# An antibody Fv against a bL12 C-terminal domain protein

The binder covers a patch of short helices, the loops beside them and a neighbouring strand, where leucines and a tryptophan lie among polar and charged side chains. This surface belongs to a large ribosomal subunit protein bL12 C-terminal domain-containing protein.

Target sequence: MEGEYFALVCDGVPILVVLTDTGPNLLEAVKVVSRHTGLSLWHSKLLLGDLPATLLDDVTGDRAERLITDLRTVGAAAEIRYR

Starting Fv: VH: EVQLVQSGPELKKPGASVKVSCKASGYTSTIYEMNWVRQAPGQGLEWMGWIFVAKGLITYADDFKGRFVFSLDTSVSTAYLQISSLKAEDTAVYYCERGGIEVNWGQGTLVTVSS VL: DIQVTQSPSSLSASVGDRVTITCITSTDDVFEHNWYQQKPGKVPKLLISGDFTLQPGVPSRFSGSGSGTDFTLTISSLQPEDVATYYCLQHYEPLMTFGQGTKVEIK

In silico complex, binder last:
Amino acid sequence: MEGEYFALVCDGVPILVVLTDTGPNLLEAVKVVSRHTGLSLWHSKLLLGDLPATLLDDVTGDRAERLITDLRTVGAAAEIRYR
Amino acid sequence: EVQLVQSGPELKKPGASVKVSCKASGYTSTIYEMNWVRQAPGQGLEWMGWIFVAKGLITYADDFKGRFVFSLDTSVSTAYLQISSLKAEDTAVYYCERGGIEVNWGQGTLVTVSS
Amino acid sequence: DIQVTQSPSSLSASVGDRVTITCITSTDDVFEHNWYQQKPGKVPKLLISGDFTLQPGVPSRFSGSGSGTDFTLTISSLQPEDVATYYCLQHYEPLMTFGQGTKVEIK
Repeated sequence: MEGEYFALVCDGVPILVVLTDTGPNLLEAVKVVSRHTGLSLWHSKLLLGDLPATLLDDVTGDRAERLITDLRTVGAAAEIRYR
Repeated sequence: EVQLVQSGPELKKPGASVKVSCKASGYTSTIYEMNWVRQAPGQGLEWMGWIFVAKGLITYADDFKGRFVFSLDTSVSTAYLQISSLKAEDTAVYYCERGGIEVNWGQGTLVTVSS
Repeated sequence: DIQVTQSPSSLSASVGDRVTITCITSTDDVFEHNWYQQKPGKVPKLLISGDFTLQPGVPSRFSGSGSGTDFTLTISSLQPEDVATYYCLQHYEPLMTFGQGTKVEIK
């Protein structure tokens, strides 16, 4: 019951979105990342240079799901991680 | 809403040093880029370099390698620009700017170097 | 080594005129291109980002275009509130370079 009580009163467990595979179209993945992070295209490319890469580190599940969906459309892969 | 608040104006003599601070608020993420931009009185914008906070990387424009040092204290979300061996031509407004497609500018810090 | 040449350095036009500002780089390896507006006494403001995307709140009379080494900011119908200096910013691995600026005034 302690764990369930903790979940009920603990708002906003931090969600991370971590890129694991840039896919076949690096530039398209960079554009998706830039759009969702607000980073410039160049800094988005720099971020993706070392996988796994944390793309979002304090977001809602909806934002995380939208990013993962958009990445999938360009052949990239990302996952949600909990802190 | 993201805000960048810079330290106040500085009046210095040639040969002195100055440290300009740029405190970010409204950020909860470490995944951003910070630029420093200079504007001398009546002149255009000059890009000085960036800090990529996510990776702890720093780049300087060629004209700003040497006497200009960027640093970052993530514990207080503050970026710093230090200028050593000040010269009269360093007189300018210095801006910090959160770069990328979600751009925010600090209000600018006037540094005046006068003998 | 990158050079960015912005033209004209200044212009004066009437309300309603079409205004065109160009930015030419010494290389076609520009990864990203931005346009900034700086009104007198104010901090600069981003108008157009990398892929010619108009920023939120920027009037639709502003547009960007270009490819290779040549990039253009267009104001389709100049308004009094558009009096400002305009800067292009070129993003070339890992450096950035501002154009020297274009001062726009009303006749």

All structures here are computer models, and every effect on binding is predicted from them rather than measured. Binder residues carry VH or VL, residues without a chain label are the target's, and numbering is sequential along each chain. Each mutant is built on and compared with the reference, the best design so far.

## Around the G38–S40 loop and D57

The binder with VH S29A, VH F52L, VH I101V and VH E102L is predicted to bind far more weakly than the reference, the starting Fv. There, VH S29 hydrogen-bonds to D57, VH F52 lies against L39, H43, L46 and L47, and VH I101 and VH E102 rest on G38, the isoleucine adding a backbone hydrogen bond. The mutations remove a hydroxyl and a charge and shrink two hydrophobic side chains. No reliable pose emerges, and the blame cannot be divided.

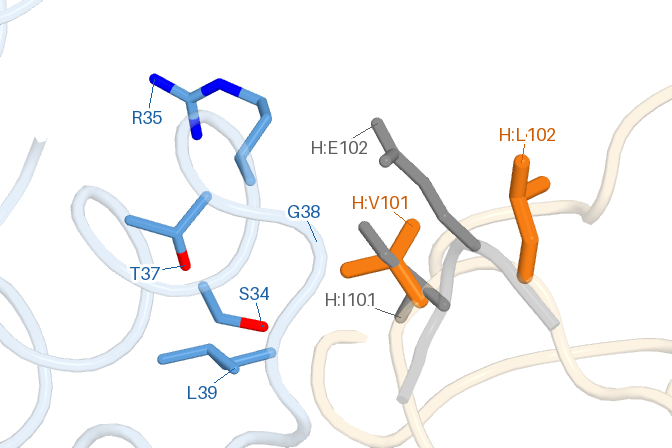
VH I101V and VH E102L near target S34, R35, T37, G38 and L39, with old side chains gray, new ones orange and target residues blue. Here and below, any dashes link polar atoms that lie close in one sampled model; the text counts only contacts that most of the models share.

A first look at VL E32M suggests that it hurts binding badly. This CDR-L1 glutamate sits against S40 and L41 and hydrogen-bonds to the L41 backbone. Methionine has similar reach but is a poor hydrogen-bond acceptor, which may be why the mutant finds no dependable pose.

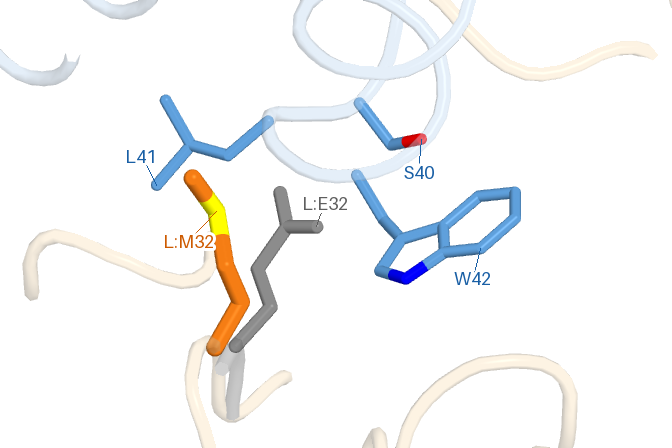
VL E32M, laid onto the earlier design's pose, beside target S40, L41 and W42.

In the mutant VH T30K, predicted binding is enhanced, and it becomes the reference. The CDR-H1 threonine hydrogen-bonds to D57 through both side chain and backbone. Lysine keeps only the backbone bond, and VH W50 loses its packing on W42. These contacts do not explain the gain, though a positive charge near D57 and D58 may be favorable even without a salt bridge.

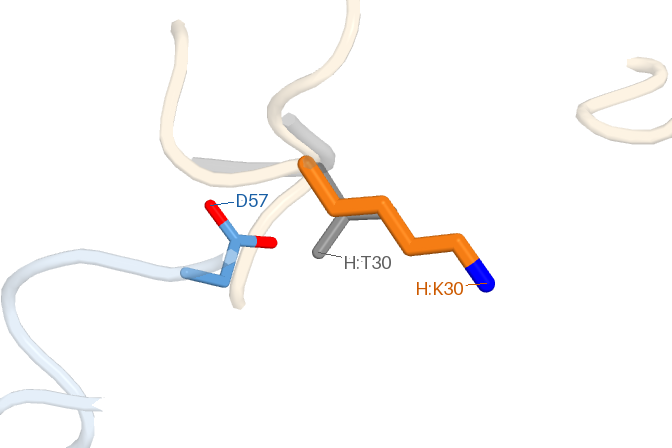
VH T30K beside target D57.

Carrying VH E33M and VL E93W, the binder is severely impaired in predicted binding. VH E33 normally hydrogen-bonds to the backbone and side chain of S40 and to H43, while VL E93 lies against W42. Methionine cannot reproduce that polar network, and tryptophan needs much more room than glutamate. Either could account for the lack of a credible pose.

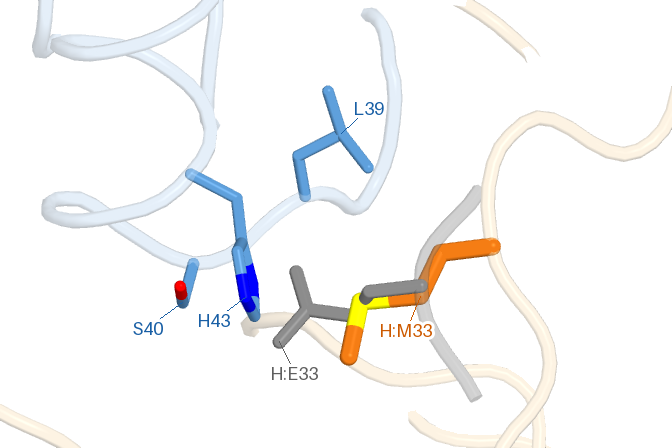
VH E33M beside target L39, S40 and H43.

For the variant with VH I31R, VH F52Y, VL D51E and VL P94Y, binding probably deteriorates sharply. VH R31 gives up the isoleucine's packing on T37 and L39, keeps T54 and forms a salt bridge with D57. VH Y52 only grazes H43 and L47, where phenylalanine packed well. VL E51 gains a salt bridge to K31, and VL Y94 reaches L46.

The binder also shifts, picking up contacts with W42 and L46 but losing the hydrogen bonds from VH S29 and VH K30 to D57 and from VH E33 to the S40 backbone. The new contacts apparently do not repay the ones displaced.

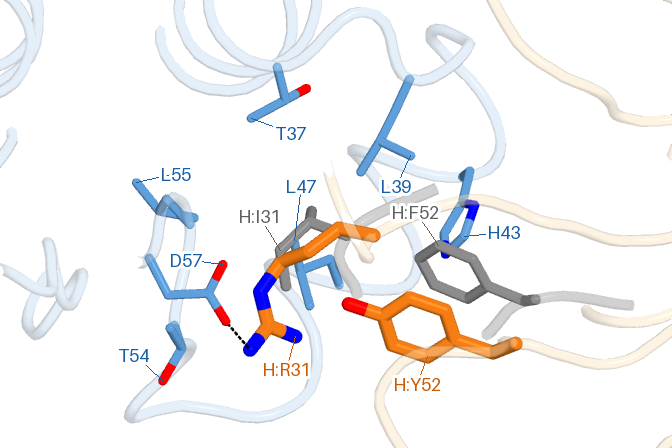
VH I31R and VH F52Y among target T37, L39, H43, L47, T54, L55 and D57.

The thing to know about VH T28N, VH E33T, VH G100L and VL D51A is that together they greatly weaken the predicted interaction, leaving no trustworthy pose. In the reference, VH T28 brushes D58 and VL D51 has no lasting contact. Threonine is probably too short to replace the VH E33 hydrogen bonds, and leucine may crowd the G38–S40 loop that VH G100 skims. Neither explanation is tested separately.

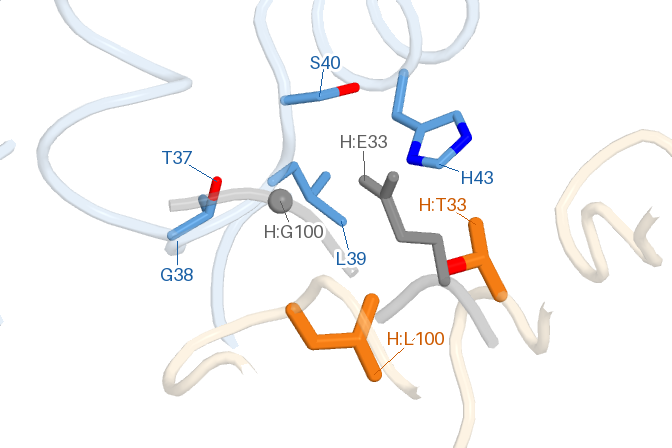
VH E33T and VH G100L beside target T37, G38, L39, S40 and H43.

## CDR-L2, CDR-L3 and the base of CDR-H3

The binder with VL Q55R underperforms the reference in predicted binding. Neither side chain holds a steady contact from this CDR-L2 position, so the effect looks indirect. VH I31 moves from L39 to L56 and VH E33 gains packing on L39 and S40, while VH L57 leaves L46 and VH I101 loses its backbone bond to G38.

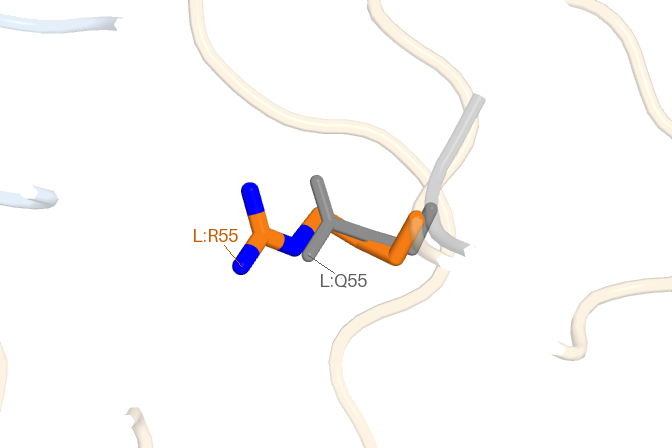
VL Q55R, with the old binder laid onto the new pose and no target residue close enough to draw.

The pair VH M34I and VL P94E seems to help modelled binding, and both are carried forward. VH position 34 stays clear of the target. In CDR-L3, glutamate packs on W42 where proline only brushed it, plausibly by laying its methylene groups against the ring. VH R98 gains a hydrogen bond to the T37 backbone, while VH I31 leaves T54 and VH L57 leaves L46. The credit belongs to the pair.

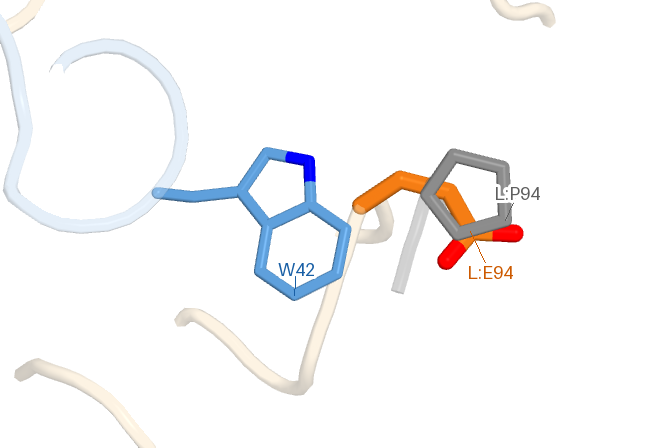
VL P94E beside target W42.

In the mutant combining VH I58L and VH G99K, predicted binding is enhanced, giving a new reference. VH position 58 has no stable contact before or after, and VH K99 merely skims G38 and L39, much as glycine skimmed G38. The clearer change is at VH I101, which gains a backbone-to-backbone hydrogen bond with T37 and packs on R63. VH R98 and VH I31 let go of T37, and VH K55 loses a bond to the L46 backbone. Replacing a flexible glycine may reseat CDR-H3, though neither mutation is tested alone.

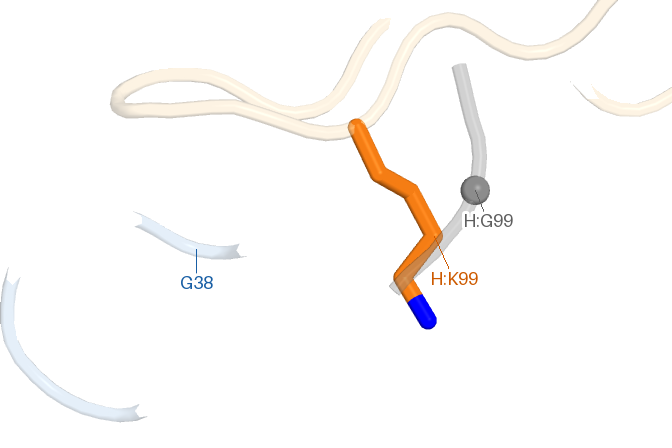
VH G99K beside target G38.

Carrying VL F52Y and VL Q55R, the binder is essentially unchanged in predicted binding, and the reference stays. Neither CDR-L2 position engages the target steadily, with the old side chains or the new. The earlier cost of VL Q55R is not apparent here, so its effect may depend on the surrounding sequence.

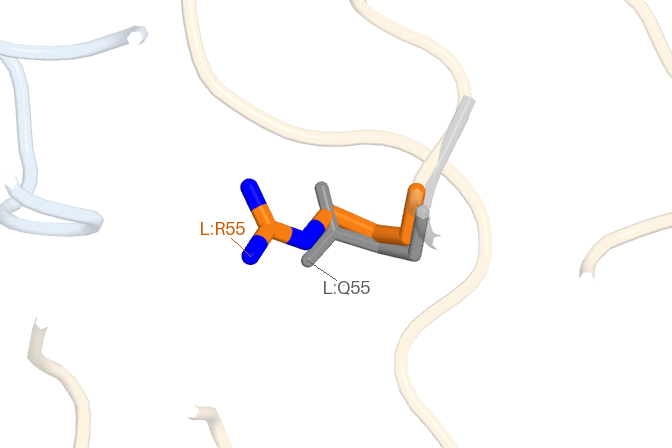
VL Q55R, with no target residue near enough to be drawn.

For the VH V103I variant, binding probably persists unchanged, and the mutation is not kept. The extra carbon brings this CDR-H3 residue into glancing contact with G38, which valine did not reach. So light a touch presumably buries too little surface to matter.

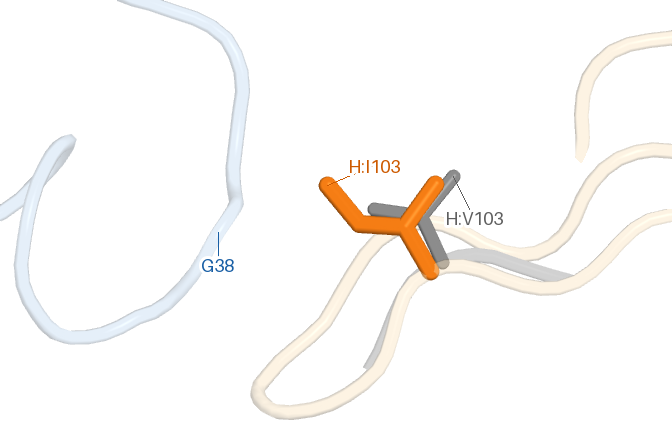
VH V103I beside target G38.

## The H43–L47 helix face and its surroundings

Together, VH A54P, VH V103I, VL Q55R and VL Y92F strengthen the predicted interaction, and all four enter the reference. In CDR-H2, proline packs on L47, which alanine only grazed. VH I103 brushes G38, VL R55 brushes R35, VL position 92 remains out of contact, and VH I31 loses L39. Proline is an appealing explanation, since its ring offers hydrophobic surface and stiffens the loop, but no mutant isolates it.

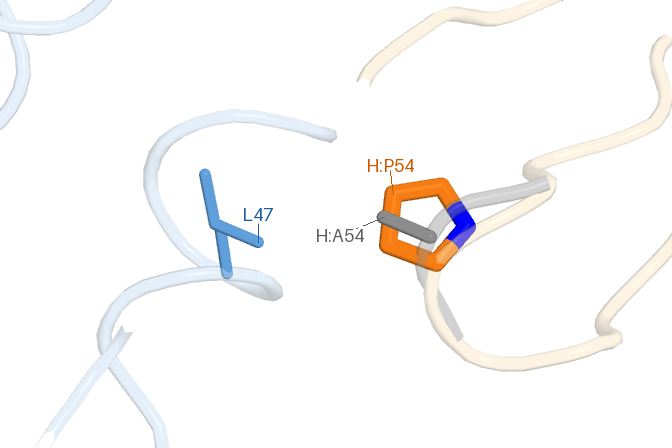
VH A54P beside target L47.

The binder with VH F52L and VH I103R falls far short of the reference in predicted binding. Leucine keeps L39, H43 and L46 but no longer reaches L47, which VH K55 now packs against. Arginine goes beyond the isoleucine's light touch, packing on G38 and hydrogen-bonding to its backbone. These modest changes do not explain so large a drop. Partly burying a charge could be costly, but the leucine may also contribute.

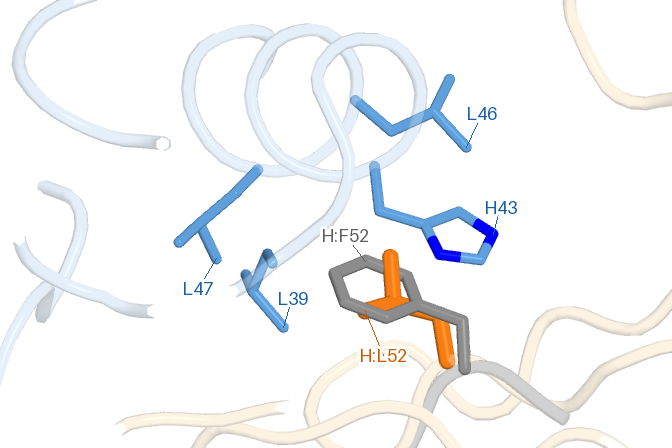
VH F52L among target L39, H43, L46 and L47.

The pair VH I101V and VL D51K seems neutral for modelled binding and is not carried forward. Valine keeps the T37 backbone bond and the packing on R63 but loses L56. VL K51 still lies against K31, without the salt bridge that aspartate makes in the reference. That bridge therefore looks dispensable, perhaps because exposed charges are well screened by water.

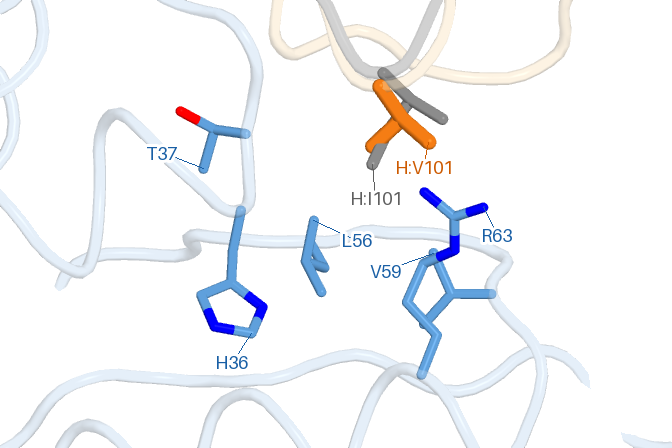
VH I101V among target H36, T37, L56, V59 and R63.

In the mutant with VH K55V and VL E32H, predicted binding is diminished. Valine loses the lysine's salt bridge to D50. Histidine only skims K31 and L41, giving up the glutamate's packing and its bond to the L41 backbone. VH W50 and VH I31 gain packing, while VH P54, VH I101 and VL D51 lose some. The result fits the earlier cost of replacing VL E32, although both mutations may contribute.

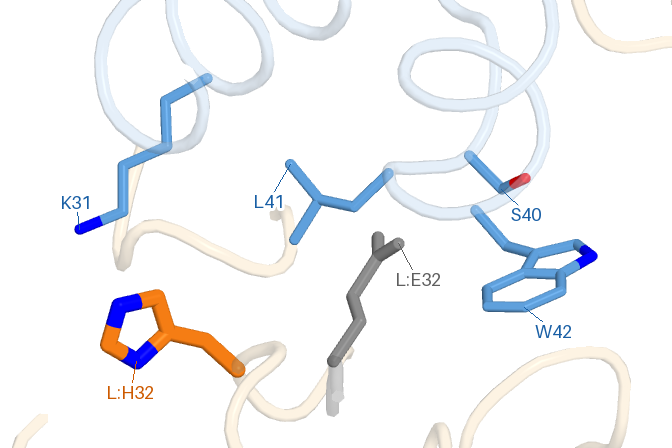
VL E32H near target K31, S40, L41 and W42.

Carrying VH F52I, the binder is about level with the reference in predicted binding, so phenylalanine stays. Isoleucine keeps only H43, and both the VH P54 contact with L47 and the VH K55 salt bridge to D50 disappear. Meanwhile VH W50 settles on S40 and W42, and VH I31 on L56, perhaps compensating. The aromatic ring thus appears replaceable, and its loss is not a sufficient explanation for the results with VH F52L.

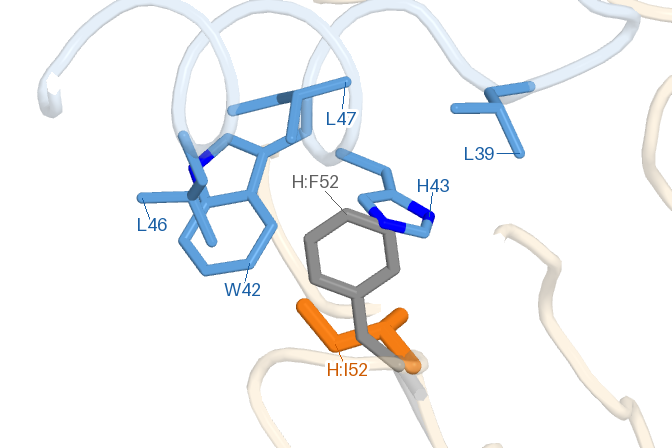
VH F52I among target L39, W42, H43, L46 and L47.

## The acidic edge at D58

For the VH T28R variant, binding probably stays much the same, and the reference is retained. Threonine packs on D58 and hydrogen-bonds to it. Arginine keeps the packing and substitutes a salt bridge, while VH I101 loses L56. One polar contact seems simply to stand in for another.

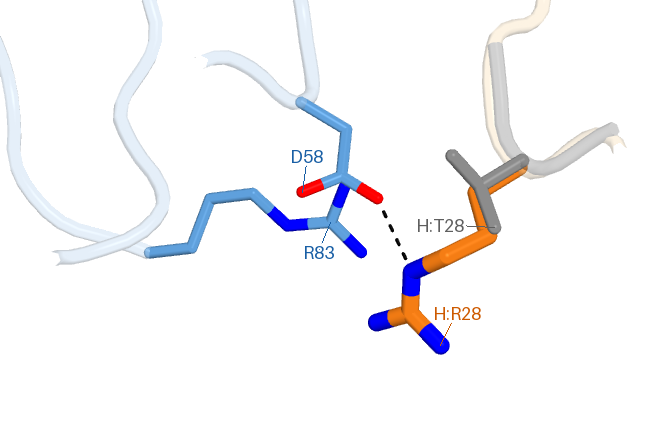
VH T28R near target D58 and R83.

## The complete interface

The best design carries VH T30K, M34I, A54P, I58L, G99K and V103I, with VL Q55R, Y92F and P94E. It is predicted to bind far better than the starting Fv, with a confidently modelled interface.

Final Fv: VH: EVQLVQSGPELKKPGASVKVSCKASGYTSKIYEINWVRQAPGQGLEWMGWIFVPKGLLTYADDFKGRFVFSLDTSVSTAYLQISSLKAEDTAVYYCERKGIEINWGQGTLVTVSS VL: DIQVTQSPSSLSASVGDRVTITCITSTDDVFEHNWYQQKPGKVPKLLISGDFTLRPGVPSRFSGSGSGTDFTLTISSLQPEDVATYYCLQHFEELMTFGQGTKVEIK

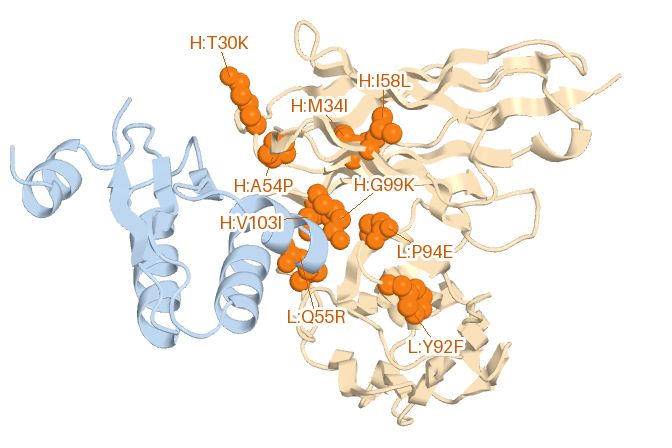
The whole final complex, with the target pale blue, the binder pale orange and side chains that differ from the start as orange spheres.

The predictions favor glutamates at VL 32 and VH 33, accepting hydrogen bonds from the L41 backbone and from S40 and H43. Every mutant replacing either fares worse, though only VL E32 is tested alone. Beside them, the models favor hydrophobic cover for L39, H43, L46 and L47, supplied by VH W50, F52 and P54, with isoleucine tolerated at VH 52. W42 takes packing from VL F31, E93 and E94.

Toward the edges, the favored design hydrogen-bonds to D57 through VH S29 and the backbone of VH K30, and sets VH I31 against L55. VH 101 suits a branched hydrophobic residue, resting on R63 with its backbone paired to T37. Salt bridges to K31, D50 and D58 appear optional.

The predictions argue against trading the central hydrogen bonds for nonpolar side chains, or adding charge pairs at the price of shifting the pose. Bulky residues at VH 100 and arginine at VH 103 also deserve caution, though both are tested only alongside other mutations.